# Substitutions in a nanobody against a glutathione S-transferase N-terminal domain-containing protein

Target, from Candidatus Paracaedibacteraceae: MKKFILGAFALSMISACDARRNQPLPQDTVVNSDKKEAEVVIYTSDLCSWCTSAKDILNEQKIAYREINVRGNKKLIDEMEAKTGKRTVPQIVINGEHIGSYLSLASESMSGDLDKRLGRDKKEA

Starting nanobody (both chains are numbered sequentially): QVQLVESGGGLVQAGGSLRLSCAASGFTSSIKAMAWYRQAPGKEREWVAAIFNIGGYIKYADSVKGRFTISRDNAKNTVYLQMNSLKPEDTAVYYCYVKSRVDYWGQGTQVTVSA

Modelled complex:
């Protein structure tokens, strides 16, 4: 009597698609770190022309700053809102004080108030 | 070649008015902001007023707020400073400033306010 062996066909390999998980872009960047005058934080996002303009001011004046890119990151946007009351970029925080966005930074740069925050142009008796 | 040409300075009695002009020419990049600074004898140069390209946003130093008015004629690339209710403390050389790709400064125009 012949034995019937029911061979189960091994089914095809499950092709794990090479689905690389898209890594978020770098979220935290320190610029001009060799100057240690004040803690300056700027919140930014991608494709943000006003963020670029704000960073141009900081770079032209050689101000050390930490850039926090919030693109697609709810936790970072919530952090920015907790610090600044705003969910839009750019936002600038100096020594823990929210000073505003691009226009605030630009006007304080022109008025000399930014230099006062950094301790640059103090008059001493 | 970039040029800033200031005019409108002079001698005026306290309480009087002057209007400064700064004509900007030769720019190949957009102007981001135009401003006025001043320097009194023996003092550091200080900011007076600015007008930004975006939204026409305007800012004044506290010492001139309510007395001075900055304005711009975009067709002429000219910034103005209308100075009313002038005080002896406003006596200074007034400098035009333009922010484009880099910073540009005028040669200055003297304003003298006599008591």
């Amino acid at each position: 009597m012949k034995k019937f062996i029911l061979g189960a066909f091994a089914l095809s390999m499950i092709s794990a698609c090479d689905a690389r998980r898209n890594q978020p872009l770098p979220q935290d960047t320190v610029v001009n770190s060799d100057k240690k005058e004040a803690e300056v934080v700027i919140y930014t996002s991608d494709l943000c022309s006003w963020c670029t303009s704000a960073k141009d001011i900081l770079n032209e004046q050689k101000i050390a700053y930490r850039e926090i890119n919030v693109r697609g990151n709810k936790k970072l946007i919530d952090e920015m809102e907790a610090k600044t009351g705003k969910r839009t970029v750019p936002q600038i925080v100096i020594n823990g004080e929210h000073i505003g966005s691009y226009l605030s930074l630009a006007s304080e740069s022109m008025s000399g108030d930014l230099d006062k925050r950094l301790g640059r142009d103090k008059k001493e008796a | 070649q970039v040029q800033l040409v200031e005019s409108g300075g002079g001698l005026v009695q306290a309480g009087g008015s002057l209007r400064l002009s700064c004509a900007a020419s030769g720019f190949t990049s957009s102007i981001k902001a135009m401003a006025w600074y001043r320097q009194a004898p023996g003092k550091e140069r200080e900011w007076v007023a600015a007008i930004f390209n975006i939204g026409g946003y305007i800012k004044y130093a506290d010492s001139v707020k309510g007395r001075f008015t900055i304005s711009r004629d975009n067709a002429k690339n000219t910034v103005y400073l209308q100075m009313n209710s002038l005080k002896p403390e406003d006596t200074a050389v007034y400098y035009c400033y333009v922010k484009s790709r880099v910073d540009y400064w005028g040669q200055g125009t003297q304003v003298t306010v006599s008591a």

All structures and binding outcomes here are in silico predictions, not measurements.

## Step 1: alanine 50 to glutamate, phenylalanine 52 to arginine

In the binder's CDR2, Ala50 grazes target Met110, while Phe52 rests against target Leu103, Ala106, Ser107 and Met110. The calculation disfavors the pair and finds no reliable binding mode, so the starting design remains the current lead. Two charges probably suit this largely nonpolar patch poorly.

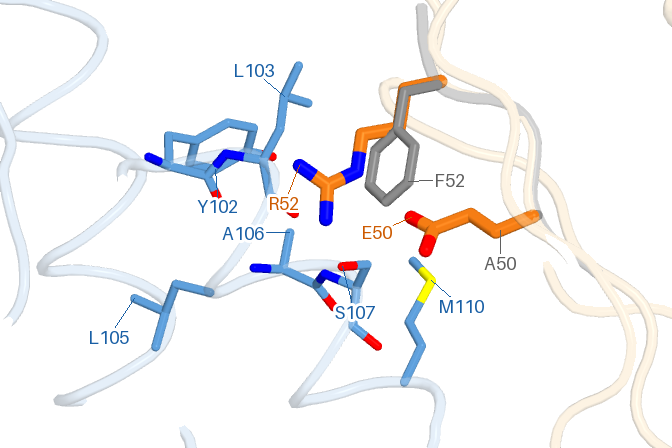
Phenylalanine 52 to arginine and alanine 50 to glutamate, overlaid on the earlier pose near target Leu103 and Met110, with old side chains gray, new ones orange and target residues blue. Each close-up shows one of several predicted models, with close polar atoms joined by dashes; the text follows the consensus of the predictions, so the two can differ.

## Step 2: threonine 28 to isoleucine, isoleucine 54 to glutamine, tyrosine 57 to serine, aspartate 103 to serine

The binder's Ile54 and Tyr57, both in CDR2, lie against target Trp50 and Leu103 respectively. Its Thr28 (CDR1) and Asp103 (CDR3) make no lasting contact. This set is favored by the calculation and becomes the current lead.

Gln54 and Ser57 keep their predecessors' partners, Ile28 and Ser103 show no stable contact, and binder Lys32 now meets target Ser53. A smaller residue at 57 may let the binder settle closer, but no substitution can be credited individually.

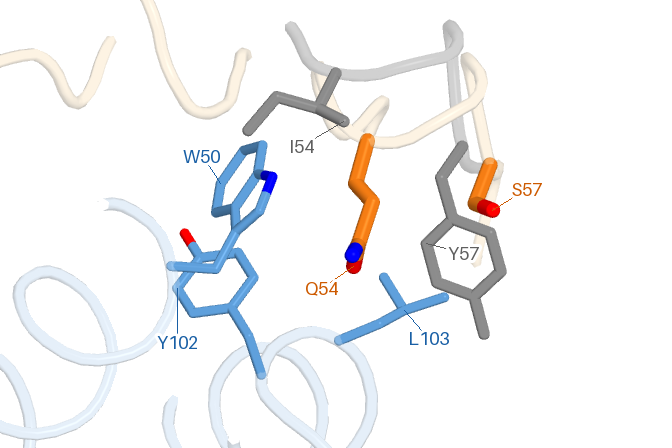
Isoleucine 54 to glutamine and tyrosine 57 to serine, with target Trp50, Tyr102 and Leu103.

## Step 3: lysine 32 to arginine, phenylalanine 52 to serine, serine 57 to valine, lysine 99 to valine

Binder Lys32 (CDR1) hydrogen-bonds to target Ser53 and forms a salt bridge with target Asp56, while binder Lys99 (CDR3) pairs with target Glu60. Phe52 and Ser57 both touch target Leu103. The calculation strongly disfavors the combination, and no dependable pose emerges. Losing the Phe52 ring is a plausible cause, though the other changes may contribute.

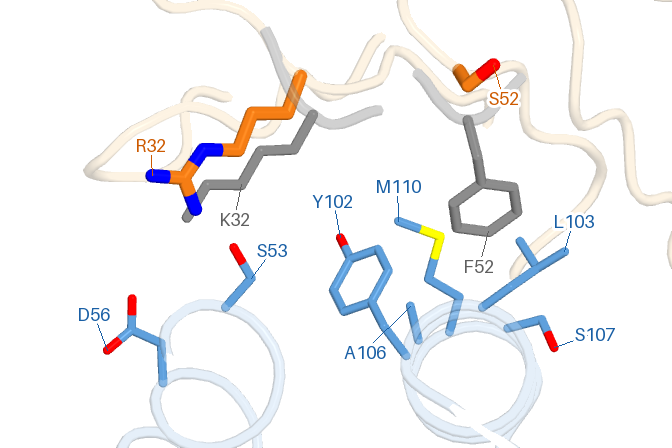
Lysine 32 to arginine and phenylalanine 52 to serine, overlaid on the earlier pose near target Ser53, Asp56 and Met110.

## Step 4: alanine 35 to methionine, alanine 50 to tyrosine, serine 57 to tryptophan, lysine 99 to valine

The binder's Ala35 (CDR1) and Ala50 sit at the edge of target Met110, Ser57 touches target Leu103, and Lys99 pairs with target Glu60. This variant is heavily disfavored, with its placement left uncertain. Three much larger side chains may overcrowd the interface, and Val99 cannot form the salt bridge.

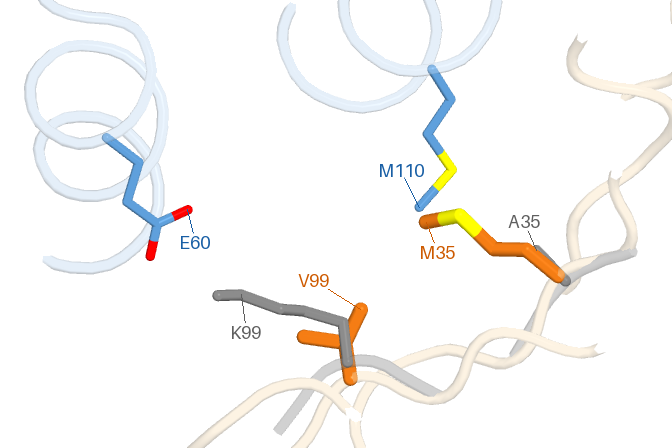
Lysine 99 to valine and alanine 35 to methionine, overlaid on the earlier pose with target Glu60 and Met110.

## Step 5: lysine 59 to leucine

Binder Lys59, in CDR2, lies along target Leu103 and Ser107. The calculation strongly disfavors leucine here and cannot place the binder with confidence. Lysine's long, flexible chain may cover this surface while keeping its charge in water, an arrangement that shorter, branched leucine cannot copy.

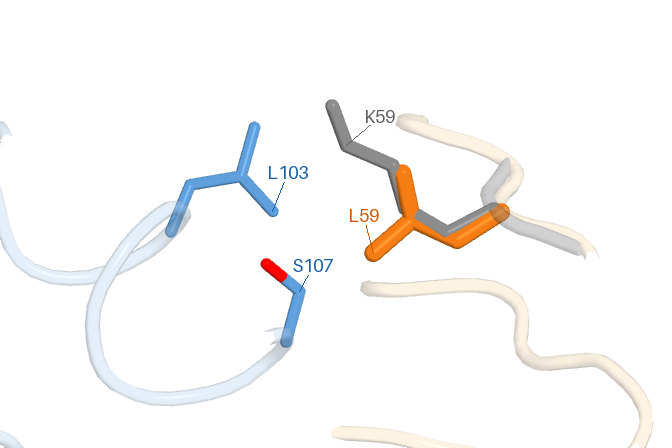
Lysine 59 to leucine, overlaid on the earlier pose with target Leu103 and Ser107.

## Step 6: phenylalanine 52 to tyrosine

The binder's Phe52 ring sits among target Leu103, Ala106, Ser107 and Met110. Adding a hydroxyl is sharply disfavored by the calculation, leaving no trustworthy complex. The site probably lacks either room or a hydrogen-bond partner for the extra group.

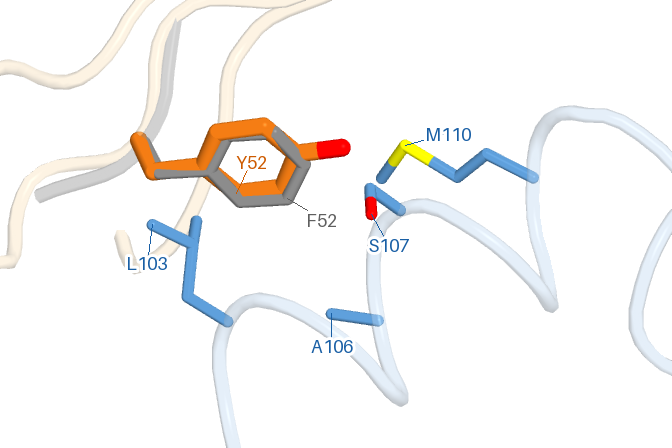
Phenylalanine 52 to tyrosine, overlaid on the earlier pose with target Leu103, Ala106, Ser107 and Met110.

## Step 7: phenylalanine 52 to leucine

Leucine offers a smaller nonpolar side chain to the helical patch that binder Phe52 covers, from target Leu103 to Met110. It is strongly disfavored, again without a settled pose. Together with the tyrosine result, this suggests that the site needs the size and flat shape of phenylalanine as well as its hydrophobicity.

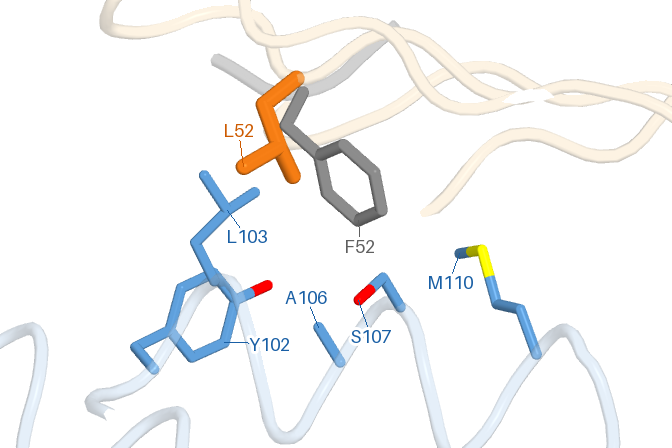
Phenylalanine 52 to leucine, overlaid on the earlier pose near target Leu103, Ala106 and Met110.

## Step 8: serine 57 to phenylalanine

Binder Ser57 rests on target Leu103. The calculation disfavors restoring an aromatic ring at this position. Phe57 still touches Leu103, but binder Phe52 loses target Ser107 and binder Tyr97 loses target Met110. The added bulk appears to shift the binder at the expense of contacts elsewhere.

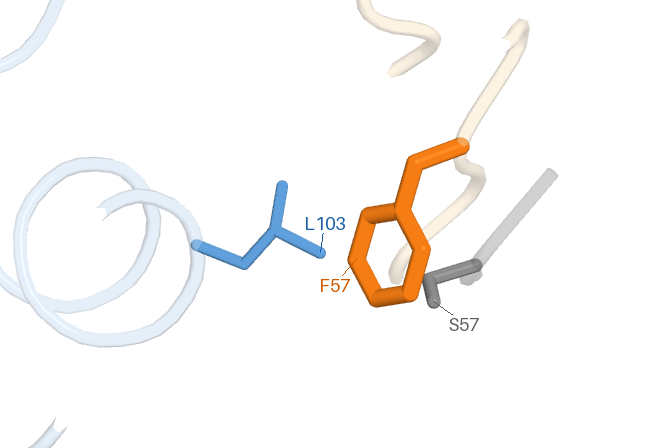
Serine 57 to phenylalanine, with target Leu103.

## Step 9: lysine 32 to methionine, asparagine 53 to isoleucine, glutamine 54 to methionine, tyrosine 97 to valine

Binder Lys32 bonds to target Ser53 and Asp56. In CDR2, Asn53 brushes target Trp50 and Gln54 leans on it, while Tyr97 in CDR3 contacts target Met110. The set is disfavored by the calculation and yields no reliable pose. It removes polar bonding at 32 and an aromatic ring at 97, either of which could matter.

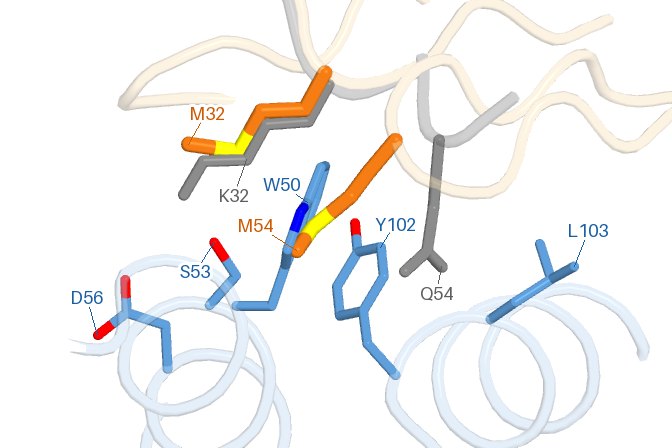
Lysine 32 to methionine and glutamine 54 to methionine, overlaid on the earlier pose near target Trp50, Ser53 and Asp56.

## Step 10: isoleucine 28 to threonine, serine 29 to phenylalanine, lysine 32 to asparagine, lysine 99 to arginine

The binder's Ile28 and Ser29 (CDR1) have no consistent partner, whereas Lys32 and Lys99 form salt bridges with target Asp56 and Glu60 respectively. The calculation strongly disfavors this group, and the binding mode is unresolved. One salt bridge is given up and the other charge becomes bulkier, but the cause cannot be isolated.

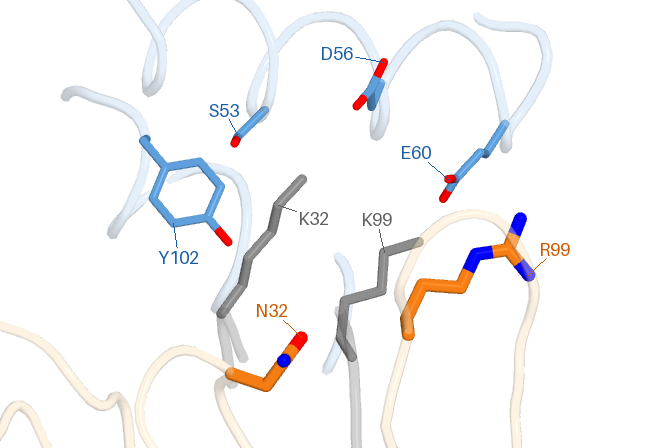
Lysine 99 to arginine and lysine 32 to asparagine, overlaid on the earlier pose near target Ser53, Asp56 and Glu60.

## Step 11: lysine 99 to glutamine

This substitution removes the charge that pairs binder Lys99 with target Glu60. It is strongly favored by the calculation, and the variant becomes the current lead.

Gln99 packs against target Ile57 and hydrogen-bonds to target Tyr102. Binder Ala35 and Ala50 close onto target Met110, and framework Glu44 reaches target Lys123, although Phe52 loses target Ser107. A neutral amide probably fits between the target's helices better than a charged amine, allowing closer seating that outweighs the lost salt bridge.

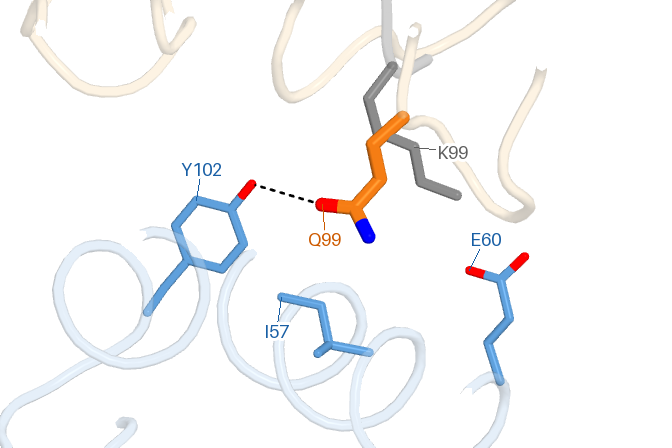
Lysine 99 to glutamine, with target Ile57, Glu60 and Tyr102.

## Step 12: arginine 101 to histidine

Binder Arg101, in CDR3, lies against target Asp56 and forms a salt bridge with it. The calculation is essentially indifferent to the exchange, and the current lead stands. His101 hydrogen-bonds to the same aspartate, suggesting that a polar partner suffices without a full charge.

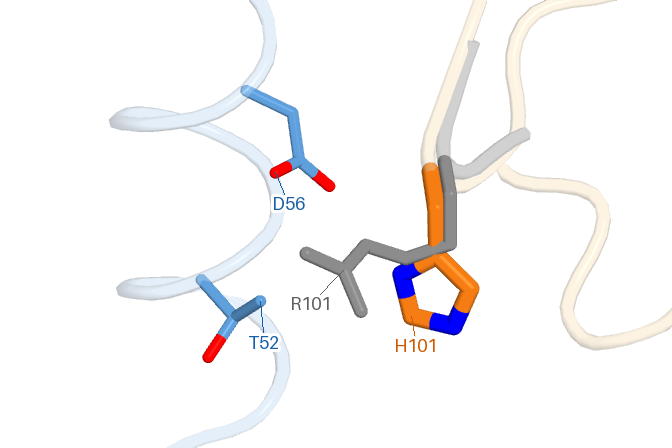
Arginine 101 to histidine, with target Thr52 and Asp56.

## Step 13: glutamine 99 to valine

Binder Gln99 contacts target Ile57 and hydrogen-bonds to target Tyr102. Valine is heavily disfavored by the calculation. It only skims target Met110, binder Ala35 and Ala50 lose their packing on that residue, and the salt bridge from binder Arg101 to target Asp56 disappears. Removing the charge at 99 is evidently not enough, and a polar group with some reach seems to be needed.

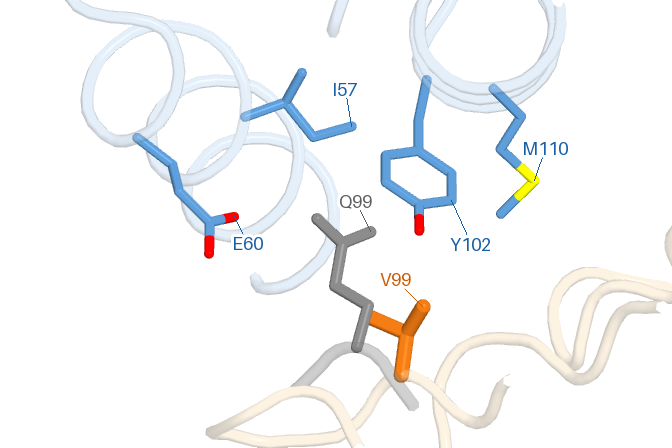
Glutamine 99 to valine, with target Ile57, Glu60, Tyr102 and Met110.

## Step 14: lysine 32 to asparagine, valine 102 to arginine

In the current lead, binder Lys32 touches target Trp50 and hydrogen-bonds to target Ser53, while Val102 (CDR3) is only marginally in contact with target Glu60. The calculation favors the pair, and both are carried forward.

Asn32 keeps the Trp50 and Ser53 interactions and adds packing on target Tyr102. Arg102 remains at the fringe of Glu60. The compact amide may fit better, or the arginine may complement the nearby acid from a distance, but the two effects are not separated.

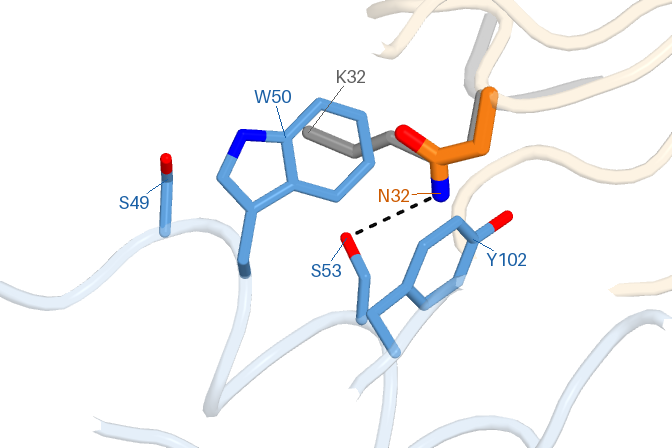
Lysine 32 to asparagine, with target Trp50, Ser53 and Tyr102.

## Step 15: asparagine 53 to glycine, serine 57 to proline, lysine 59 to histidine, serine 103 to glycine

Binder Asn53 grazes target Trp50, Ser57 and Lys59 share target Leu103, and Lys59 also meets target Ser107. Binder Ser103 now hydrogen-bonds to target Glu60 through both backbone and side chain. The set is strongly disfavored, with no credible pose. Glycine and proline may disturb the loops, and both the Ser103 hydroxyl and the long Lys59 chain are lost.

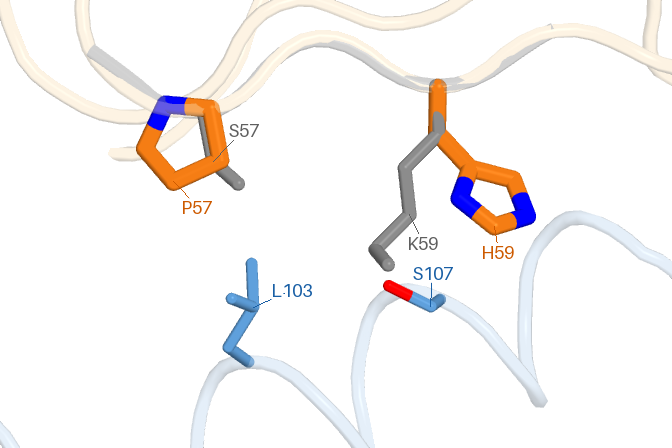
Lysine 59 to histidine and serine 57 to proline, overlaid on the earlier pose with target Leu103 and Ser107.

## Step 16: serine 30 to proline

Binder Ser30 lies in CDR1 without a persistent target contact. Proline is favored by the calculation and joins the current lead. It makes no stable contact either, so contacts do not explain the gain. It may stiffen the loop that presents Asn32.

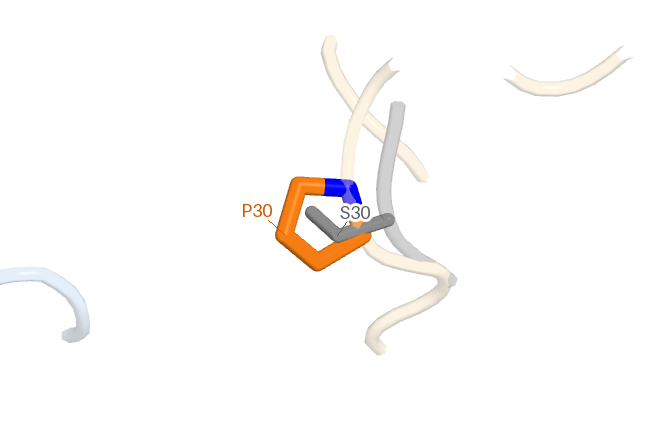
Serine 30 to proline, with no target residue close enough to be drawn.

## Step 17: tyrosine 97 to isoleucine

Binder Tyr97 presses against target Met110. The calculation sharply disfavors isoleucine and no longer defines a clear binding mode. Methionine packs well against aromatic rings, and a shorter, branched side chain probably cannot supply that surface.

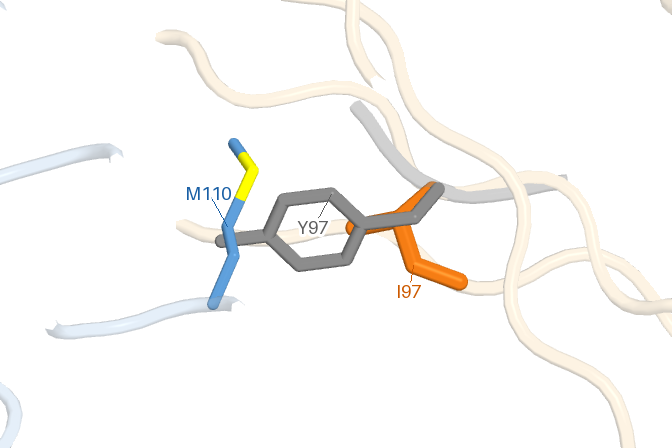
Tyrosine 97 to isoleucine, overlaid on the earlier pose with target Met110.

## Step 18: isoleucine 28 to threonine, glycine 55 to aspartate, isoleucine 58 to threonine, glutamine 99 to asparagine

Binder Ile28 and the CDR2 residues Gly55 and Ile58 have no regular partners, and Gln99 now only brushes target Ile57, Glu60 and Tyr102. The calculation rates the variant about level with the current lead, which is retained.

Asn99 stays lightly in touch with Glu60 and Tyr102, Asp55 grazes target Leu103, and neither threonine engages the target. Binder Ser57 and Lys59 lose their packing on Leu103. A shorter amide at 99 appears tolerable, at least in this combination.

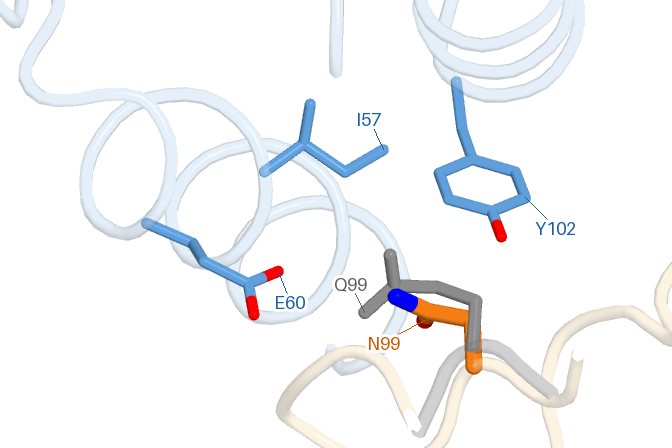
Glutamine 99 to asparagine, with target Ile57, Glu60 and Tyr102.

## The final design

The best design is the lead from step 16, which the calculation strongly favors over the start and models with a confident interface. It carries Ile28, Pro30, Asn32, Gln54, Ser57, Gln99, Arg102 and Ser103.

Final sequence: QVQLVESGGGLVQAGGSLRLSCAASGFISPINAMAWYRQAPGKEREWVAAIFNQGGSIKYADSVKGRFTISRDNAKNTVYLQMNSLKPEDTAVYYCYVQSRRSYWGQGTQVTVSA

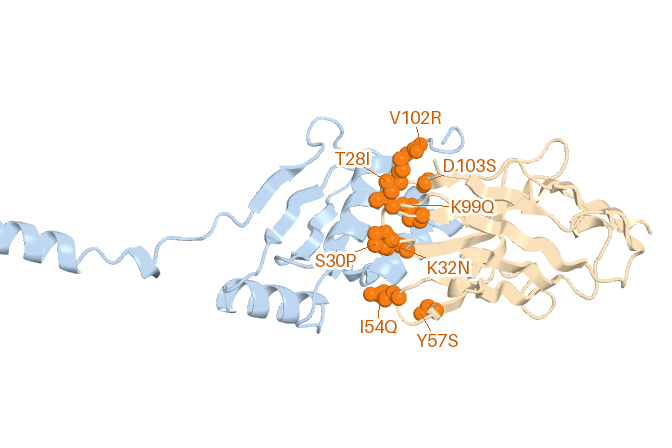
The final complex, with the target pale blue, the binder pale orange and side chains that differ from the start as orange spheres.

## What the predictions favor against this target

The predictions favor a closely fitted cover over the target helix bearing Leu103, Ala106, Ser107 and Met110. Binder Phe52 spans all four, and Ala35, Ala50, Tyr97 and framework Tyr37 and Trp47 join it around Met110. Phenylalanine at 52, tyrosine at 97 and lysine at 59 are preferred to every alternative tried, and a small serine suits 57.

Along the target helix from Trp50 to Glu60, polar binder side chains are favored. Asn32 and Gln54 rest on Trp50, Asn32 bonds to Ser53, arginine or histidine at 101 engages Asp56, and Ser103 bonds to Glu60. Position 99 does best with a neutral amide, and proline at 30 helps without a direct contact.

The calculation argues against aromatic bulk at binder position 57 and against lysine or valine at 99, even though lysine offers a salt bridge. Charged or large residues at 50 and methionine at 35 also appear best avoided, although these were tried only alongside other substitutions.